Client: My target is a bacterial glutamine amidotransferase type-2 domain-containing protein: MAEDMIHDNCGVFGIFGAQKAAELTYFGLYALQHRGQESAGIVTSDHHRLHLYKGMGQVSEVFSNKALFAKLKGKIAVGHTRYSTTGASSLTNIQPFLITNQSKMLAVAHNGNLTNSLALKSRLEAGGAIFQTTSDSEIVLHLFARSKAEGSLGKICDAVSKLKGSYCYLFCTEDSIIAARDPWGFRPLALGRLNGHWVVASETCAFDIIGARYEREIAPGEVLEISGKGLKSEFPHKKHRHAFCIF

My starting minibinder has 72 residues: RRREELKELLEFFKAFFQSYGDDFDDDFNDELDDFFSSLKKDLDSDDDDDDDFRRKILKKLHKFFQKFQENQ

Folding the sequences together gives this model.
Amino acid sequence: MAEDMIHDNCGVFGIFGAQKAAELTYFGLYALQHRGQESAGIVTSDHHRLHLYKGMGQVSEVFSNKALFAKLKGKIAVGHTRYSTTGASSLTNIQPFLITNQSKMLAVAHNGNLTNSLALKSRLEAGGAIFQTTSDSEIVLHLFARSKAEGSLGKICDAVSKLKGSYCYLFCTEDSIIAARDPWGFRPLALGRLNGHWVVASETCAFDIIGARYEREIAPGEVLEISGKGLKSEFPHKKHRHAFCIF
Amino acid sequence: RRREELKELLEFFKAFFQSYGDDFDDDFNDELDDFFSSLKKDLDSDDDDDDDFRRKILKKLHKFFQKFQENQ
């Protein structure tokens, strides 16, 4: 509640298909950061693997020279930046988080807070999950890994359907970006275009700095897959018939 | 205030593009240096509308971004 209002200044940014995706993400994160920025990270995909670099400090301190960008290969990128006034975060909580599941890589960046994180964590631990962070973003990765749904989009929809709270997620798969927004739409998340390439950001100032045009908001409850096949939307929370109530 | 934020933005862009200076020809680097020198003088003036000035800066910086993306 009060802690959420005081400390929730995370920014998320994603770009699909663009040359210099990592560098554009860097500028997007610069626009999203605030004074006292605690950490930053960028993950990219070259369709074969994901490449991650992250660290503590302001965006420019973390990404201090062009040699780092040469290692962040590919035209798909997702970035995260975090502001915290309560003290230094541990290196283990810096996002994006990157996992390999069944020989496929997945990364996640998160802005928001789950209200059922303790219950989900207890249930997952009882089922054998081992947690290495204190981040709510790790919960969604465990739900993804345990999902029996088809494909990355299906598994992410399944995982997200079990979450309660205010959130925006950006997932980076080997071939896509998948954005997810809570059913209440409390956290902003915008879709834009840069020279025909899709861009997603938690605030439109990230579009302005790189010259992207605002397209629309990602709707409350929307899970949007951005891939070489275009855009595909799902609304996993509306799968239940009780969603026909006036909410 | 806004002028100070624009100055910080310009210093950030300048440092970024200069770190890639070896990847561009002399004409691009000369144009970049001329651009930032011109903008620094304009930033020290209180005469312009801040929103119009920010728009002009970003428009020119987007042209450098486009050239940067096309390089390689």

What is the site like?

Consultant: The target offers a hydrophobic patch of L24, Y26, F27, Y30, I209 and I210, bordered by charged K20, E23 and K66. Binder helices 1 and 3 face it. All structures and effects on binding here are computed predictions, not measurements.

Client: Suppose the binder has Y to F at position 20 and Q to M at position 69. Is it poorer?

Consultant: Yes, it is predicted to be poorer. The swaps remove the groups hydrogen-bonding to target E23 and the Q19 backbone, respectively, and the variant has no reliable placement.

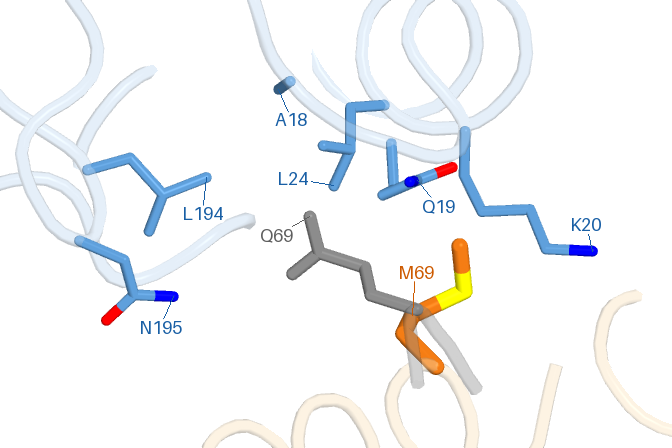
Q to M at position 69 is overlaid on the earlier pose near target Q19 and L24, with the old side chain gray, the new orange and the target blue. The close-ups each come from a single predicted structure, whose polar contacts are dashed; the text counts only contacts that most of the models share.

Client: How is binding affected by Y to R at position 20 with Q to M at position 69?

Consultant: Very negatively, in the prediction, with no dependable pose. Only position 20 differs from the previous step, so arginine seems less suitable than phenylalanine, perhaps because target K66 is also positive.

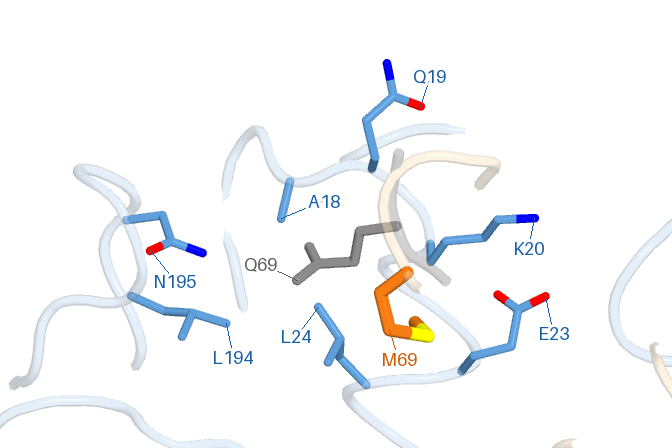
Q to M at position 69 is overlaid near target Q19, K20 and L24.

Client: Are L to I at position 9 and F to L at position 12 tolerated without loss of affinity?

Consultant: No, predicted affinity falls. In helix 1, L9 touches target Y30, while F12 lies against Y26, F27, Y30 and S60. The new contacts are uncertain, but these replacements may fit that aromatic surface less well.

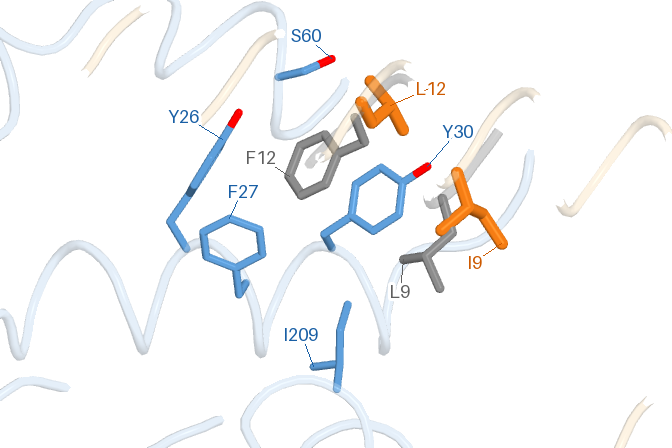
L to I at position 9 and F to L at position 12 are overlaid near target F27 and Y30.

Client: Would F to R at position 16 and F to D at position 68 make a poorer binder?

Consultant: Yes, a far poorer one is predicted, with no clear placement. Binder F16 rests against target E23, Y26 and F27, and F68 against K20 and E23. Charged groups probably cannot replace that ring packing.

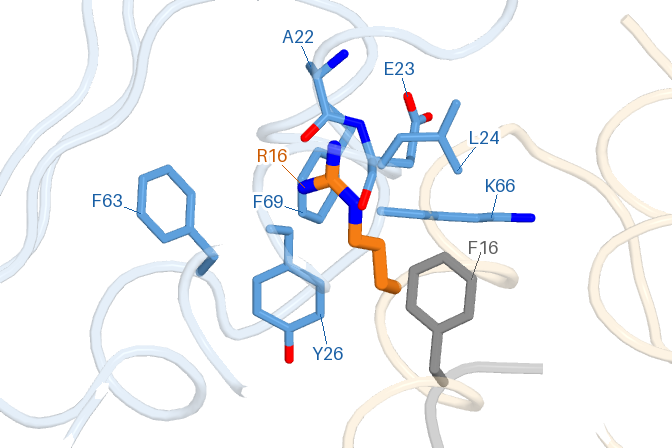
F to R at position 16 is overlaid near target E23 and Y26.

Client: How do F to Y at position 16 and Y to R at position 20 affect binding?

Consultant: Predicted binding drops sharply. One swap adds a hydroxyl beside the target's aromatic patch, and the other removes the tyrosine bonded to target E23. Without a trustworthy pose, either could be responsible.

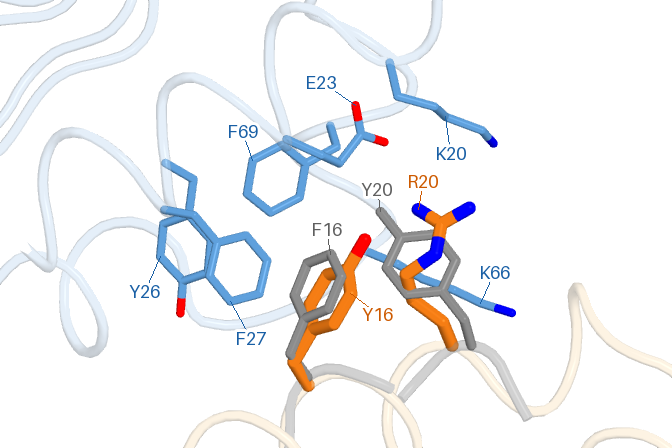
F to Y at position 16 and Y to R at position 20 are overlaid near target E23 and K66.

Client: Does affinity survive F to Y at position 12 and F to H at position 16?

Consultant: No, a large loss is predicted, and the pose is unresolved. Both phenylalanines touch target Y26 and F27, which may disfavor more polar rings.

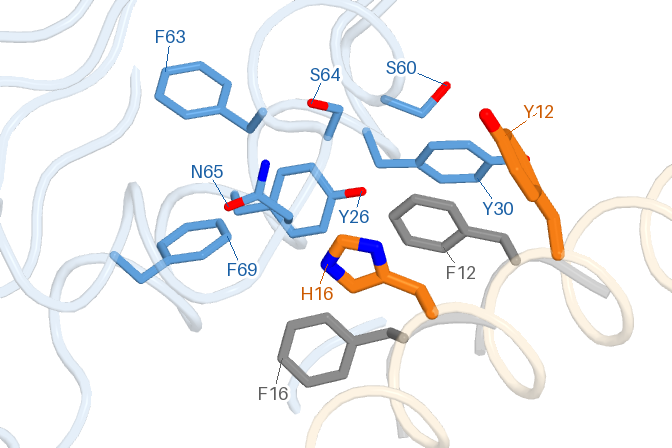
F to Y at position 12 and F to H at position 16 are overlaid near target Y26 and Y30.

Client: Suppose we have F to W at position 12 and Y to D at position 20. Is binding weaker?

Consultant: Yes, predicted binding is much weaker. Tryptophan may crowd the target's aromatic patch, and aspartate may repel target E23, though no reliable pose confirms either idea.

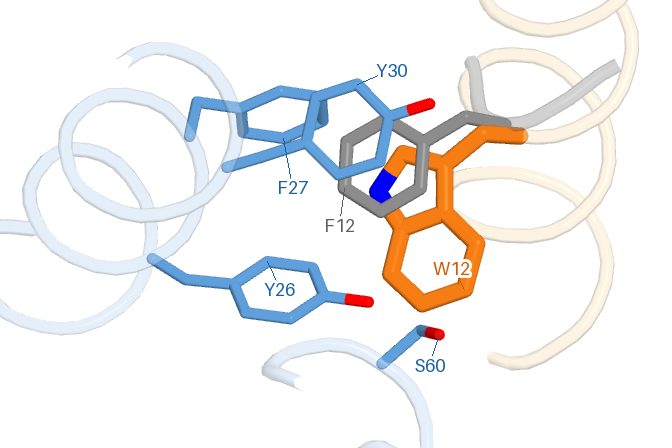
F to W at position 12 is overlaid near target Y26, F27 and Y30.

Client: How is binding affected by F to L at position 65 and Q to M at position 69?

Consultant: Very positively, by prediction, so this becomes the baseline. In helix 3, L65 keeps target F27 and I210 but loses L24. M69 gives up the Q19 hydrogen bond and nestles against target L24 and L194. Binder H62 gains a hydrogen bond to the target's I209 backbone, and Q66 one to N195. The helix may seat better, but neither swap alone earns the credit.

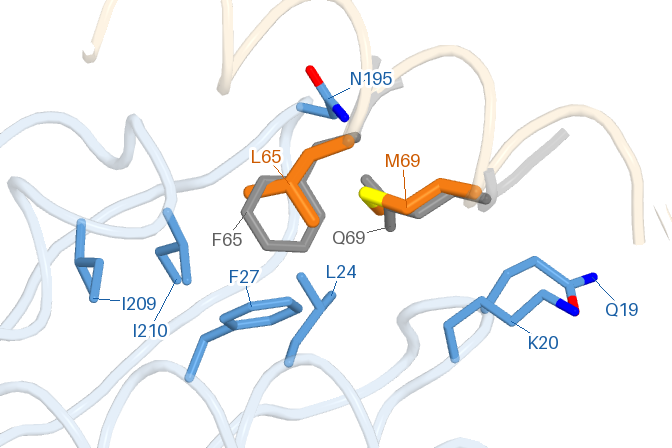
F to L at position 65 and Q to M at position 69 appear with target L24, F27 and I210.

Client: Are F to Y at position 13 and S to M at position 19 tolerated?

Consultant: Yes, and predicted affinity even improves, so both join the baseline. Y13 keeps target F27 and adds a hydrogen bond to the I209 backbone. Where S19 only grazes target K66, M19 reaches S64, N65, K66 and F69. Binder Y20 also gains packing against E23 and F69, so a broader interface may explain the gain.

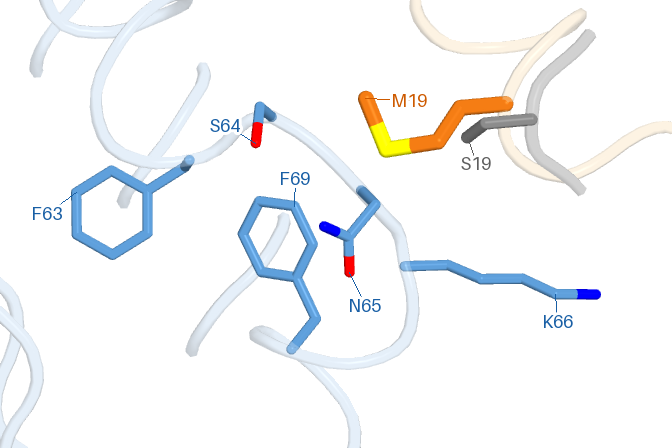
S to M at position 19 appears with target S64, N65, K66 and F69.

Client: Would L to Q at position 65 and F to D at position 68 weaken binding?

Consultant: Yes, greatly, in the prediction, leaving no settled pose. In this baseline, L65 touches target L24, F27 and I210, a greasy surface that probably suits glutamine poorly. The ring against target K20 and E23 also disappears.

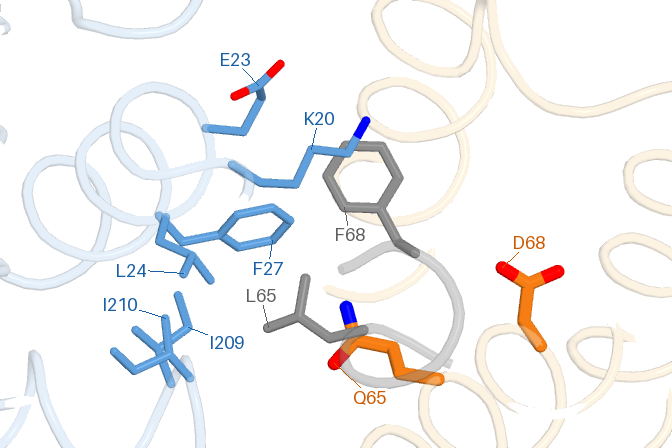
L to Q at position 65 and F to D at position 68 are overlaid near target K20, E23 and F27.

Client: What do D to R at position 23 and N to H at position 71 do to binding?

Consultant: They are predicted to weaken it. Binder D23 forms a salt bridge with target K66, whereas R23 finds no lasting partner. Position 71 keeps its backbone hydrogen bond to target K20, so the contacts point toward the charge reversal without isolating it.

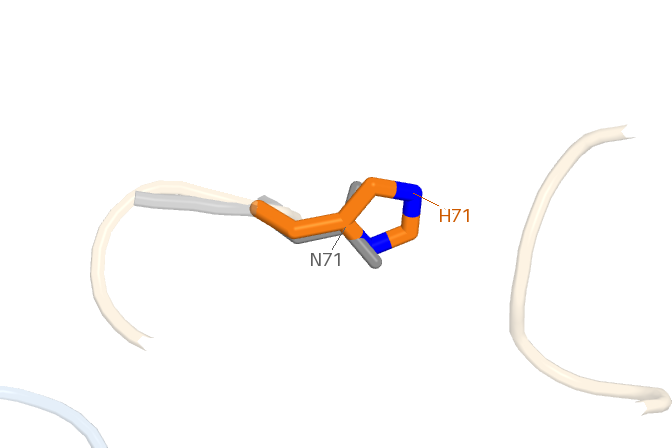
N to H at position 71 appears with no target residue close enough to draw.

Client: Is Y to N at position 20 tolerated alongside N to H at position 71?

Consultant: No, computed affinity declines. N20 merely brushes target K66, losing tyrosine's hydrogen bond to E23 and contact with F69. H71 keeps the backbone bond, and binder F16 picks up F69, apparently without compensating.

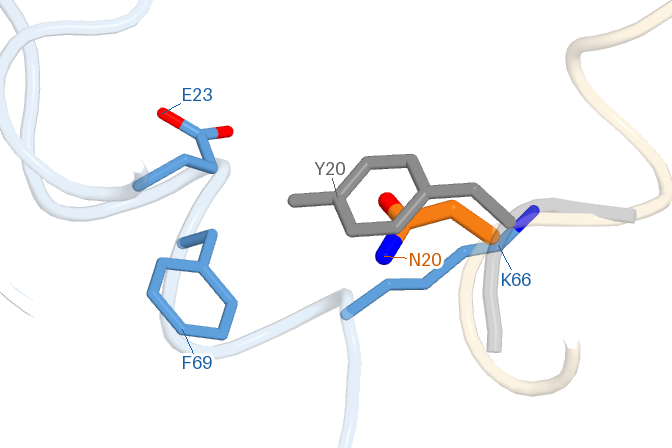
Y to N at position 20 appears with target E23, K66 and F69.

Client: Suppose Y to Q at position 13 accompanies F to Y at position 16. Is the binder poorer?

Consultant: Yes, far poorer by prediction, with uncertain placement. Both baseline rings touch target F27, so removing one and making the other more polar may disrupt that shared packing.

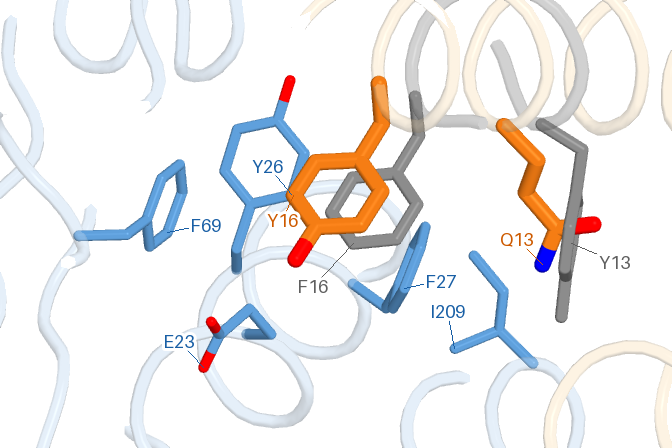
Y to Q at position 13 and F to Y at position 16 appear with target F27 and I209.

Client: How does binding respond to M to V at position 19 and L to E at position 65?

Consultant: Very negatively, the prediction says, and no convincing pose emerges. Valine lacks methionine's reach toward target N65 and F69, while glutamate would probably bury a charge against F27 and I210.

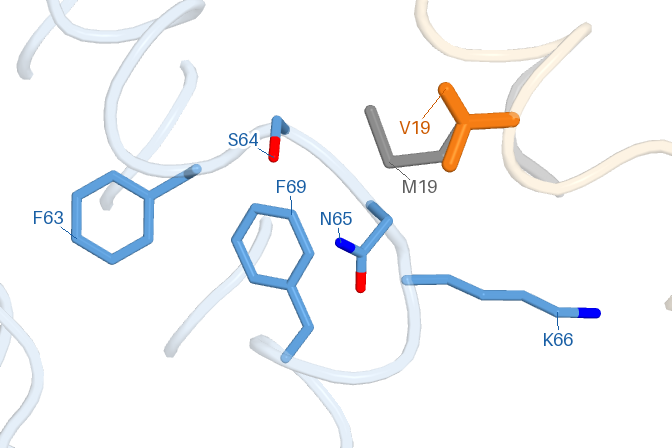
M to V at position 19 is overlaid near target N65 and F69.

Client: Does affinity hold with G to R at position 21 and Q to Y at position 72?

Consultant: Yes, it is predicted to improve, and both enter the baseline. Position 21 makes no persistent target contact either way. Q72 skims target Q19, whereas Y72 makes a backbone hydrogen bond to K20. However, binder N71 loses its bond to K20, M19 loses K66 and Y20 loses F69, so the contacts do not readily explain the gain.

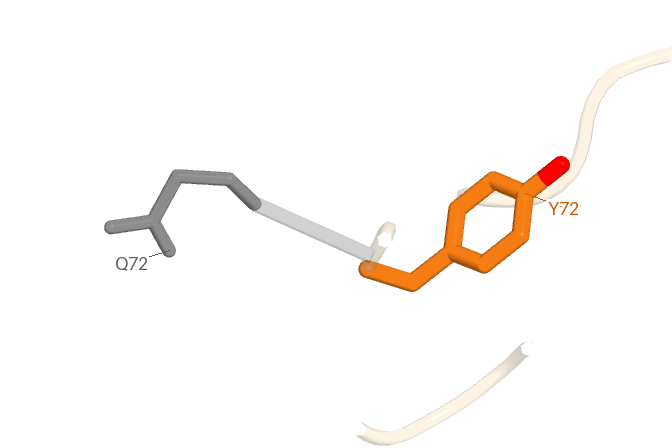
Q to Y at position 72 appears with the old binder overlaid on the new pose and no target residue close enough to draw.

Client: Would D to Q at position 23 and F to E at position 68 give a poorer binder?

Consultant: Yes, a much poorer one is expected. Q23 only grazes target K66, and E68 loses hold of K20 and E23, perhaps repelled by the latter. Binder D22 takes over the salt bridge, but H62 loses its bond to target G211 and L65 loses L24.

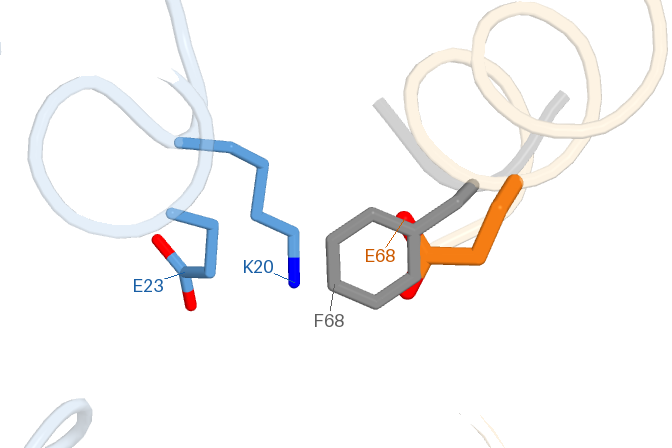
F to E at position 68 appears with target K20 and E23.

Client: How is binding affected by F to Y at position 16 and H to N at position 62?

Consultant: Negatively, as modelled. Y16 retains phenylalanine's contacts. H62 hydrogen-bonds to the target backbone at D208, I209 and G211, but N62 keeps only the D208 bond. Binder L65 and F68 also lose packing, suggesting that helix 3 loosens.

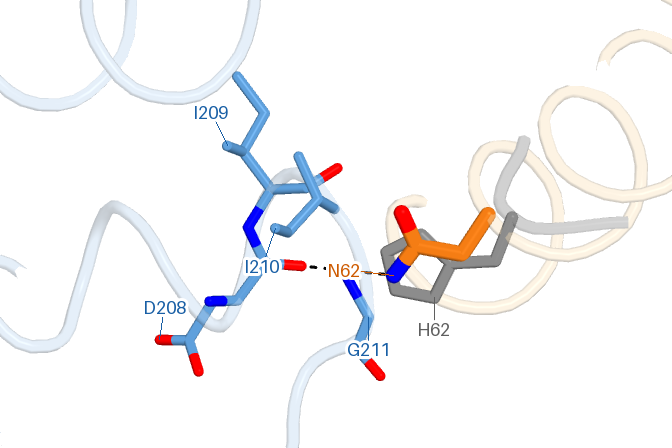
H to N at position 62 appears with target D208, I209, I210 and G211.

Client: Which design comes out best?

Consultant: The baseline carrying Y13, M19, R21, L65, M69 and Y72, predicted to bind far better than the start: RRREELKELLEFYKAFFQMYRDDFDDDFNDELDDFFSSLKKDLDSDDDDDDDFRRKILKKLHKFLQKFMENY

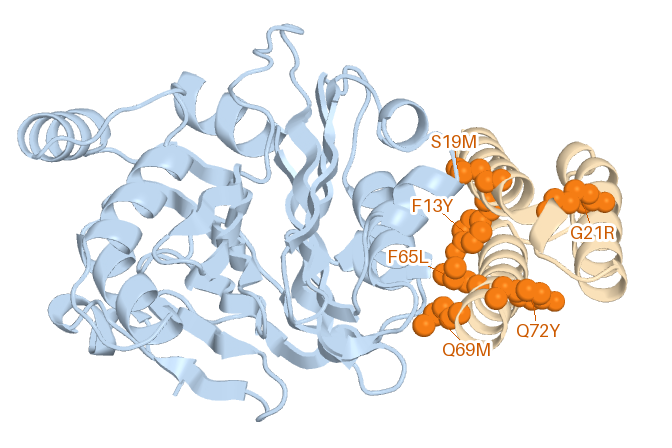
The final complex shows the target pale blue, the binder pale orange and the changed side chains as orange spheres.

Client: What does this target want from a binder?

Consultant: The predictions favor aromatic rings at binder positions 12, 13 and 16 around target F27, leucine at 65, phenylalanine at 68, and methionines at 19 and 69 extending the packing. Around these, they favor Y20 bonding to target E23, D23 pairing with K66, and Y13 and H62 bonding to the backbone around I209.

They disfavor charged or small polar replacements at 13, 16, 20, 65 and 68, a positive charge at 23, and a shorter side chain at 62. Because the swaps come in pairs, these preferences for individual positions remain inferences.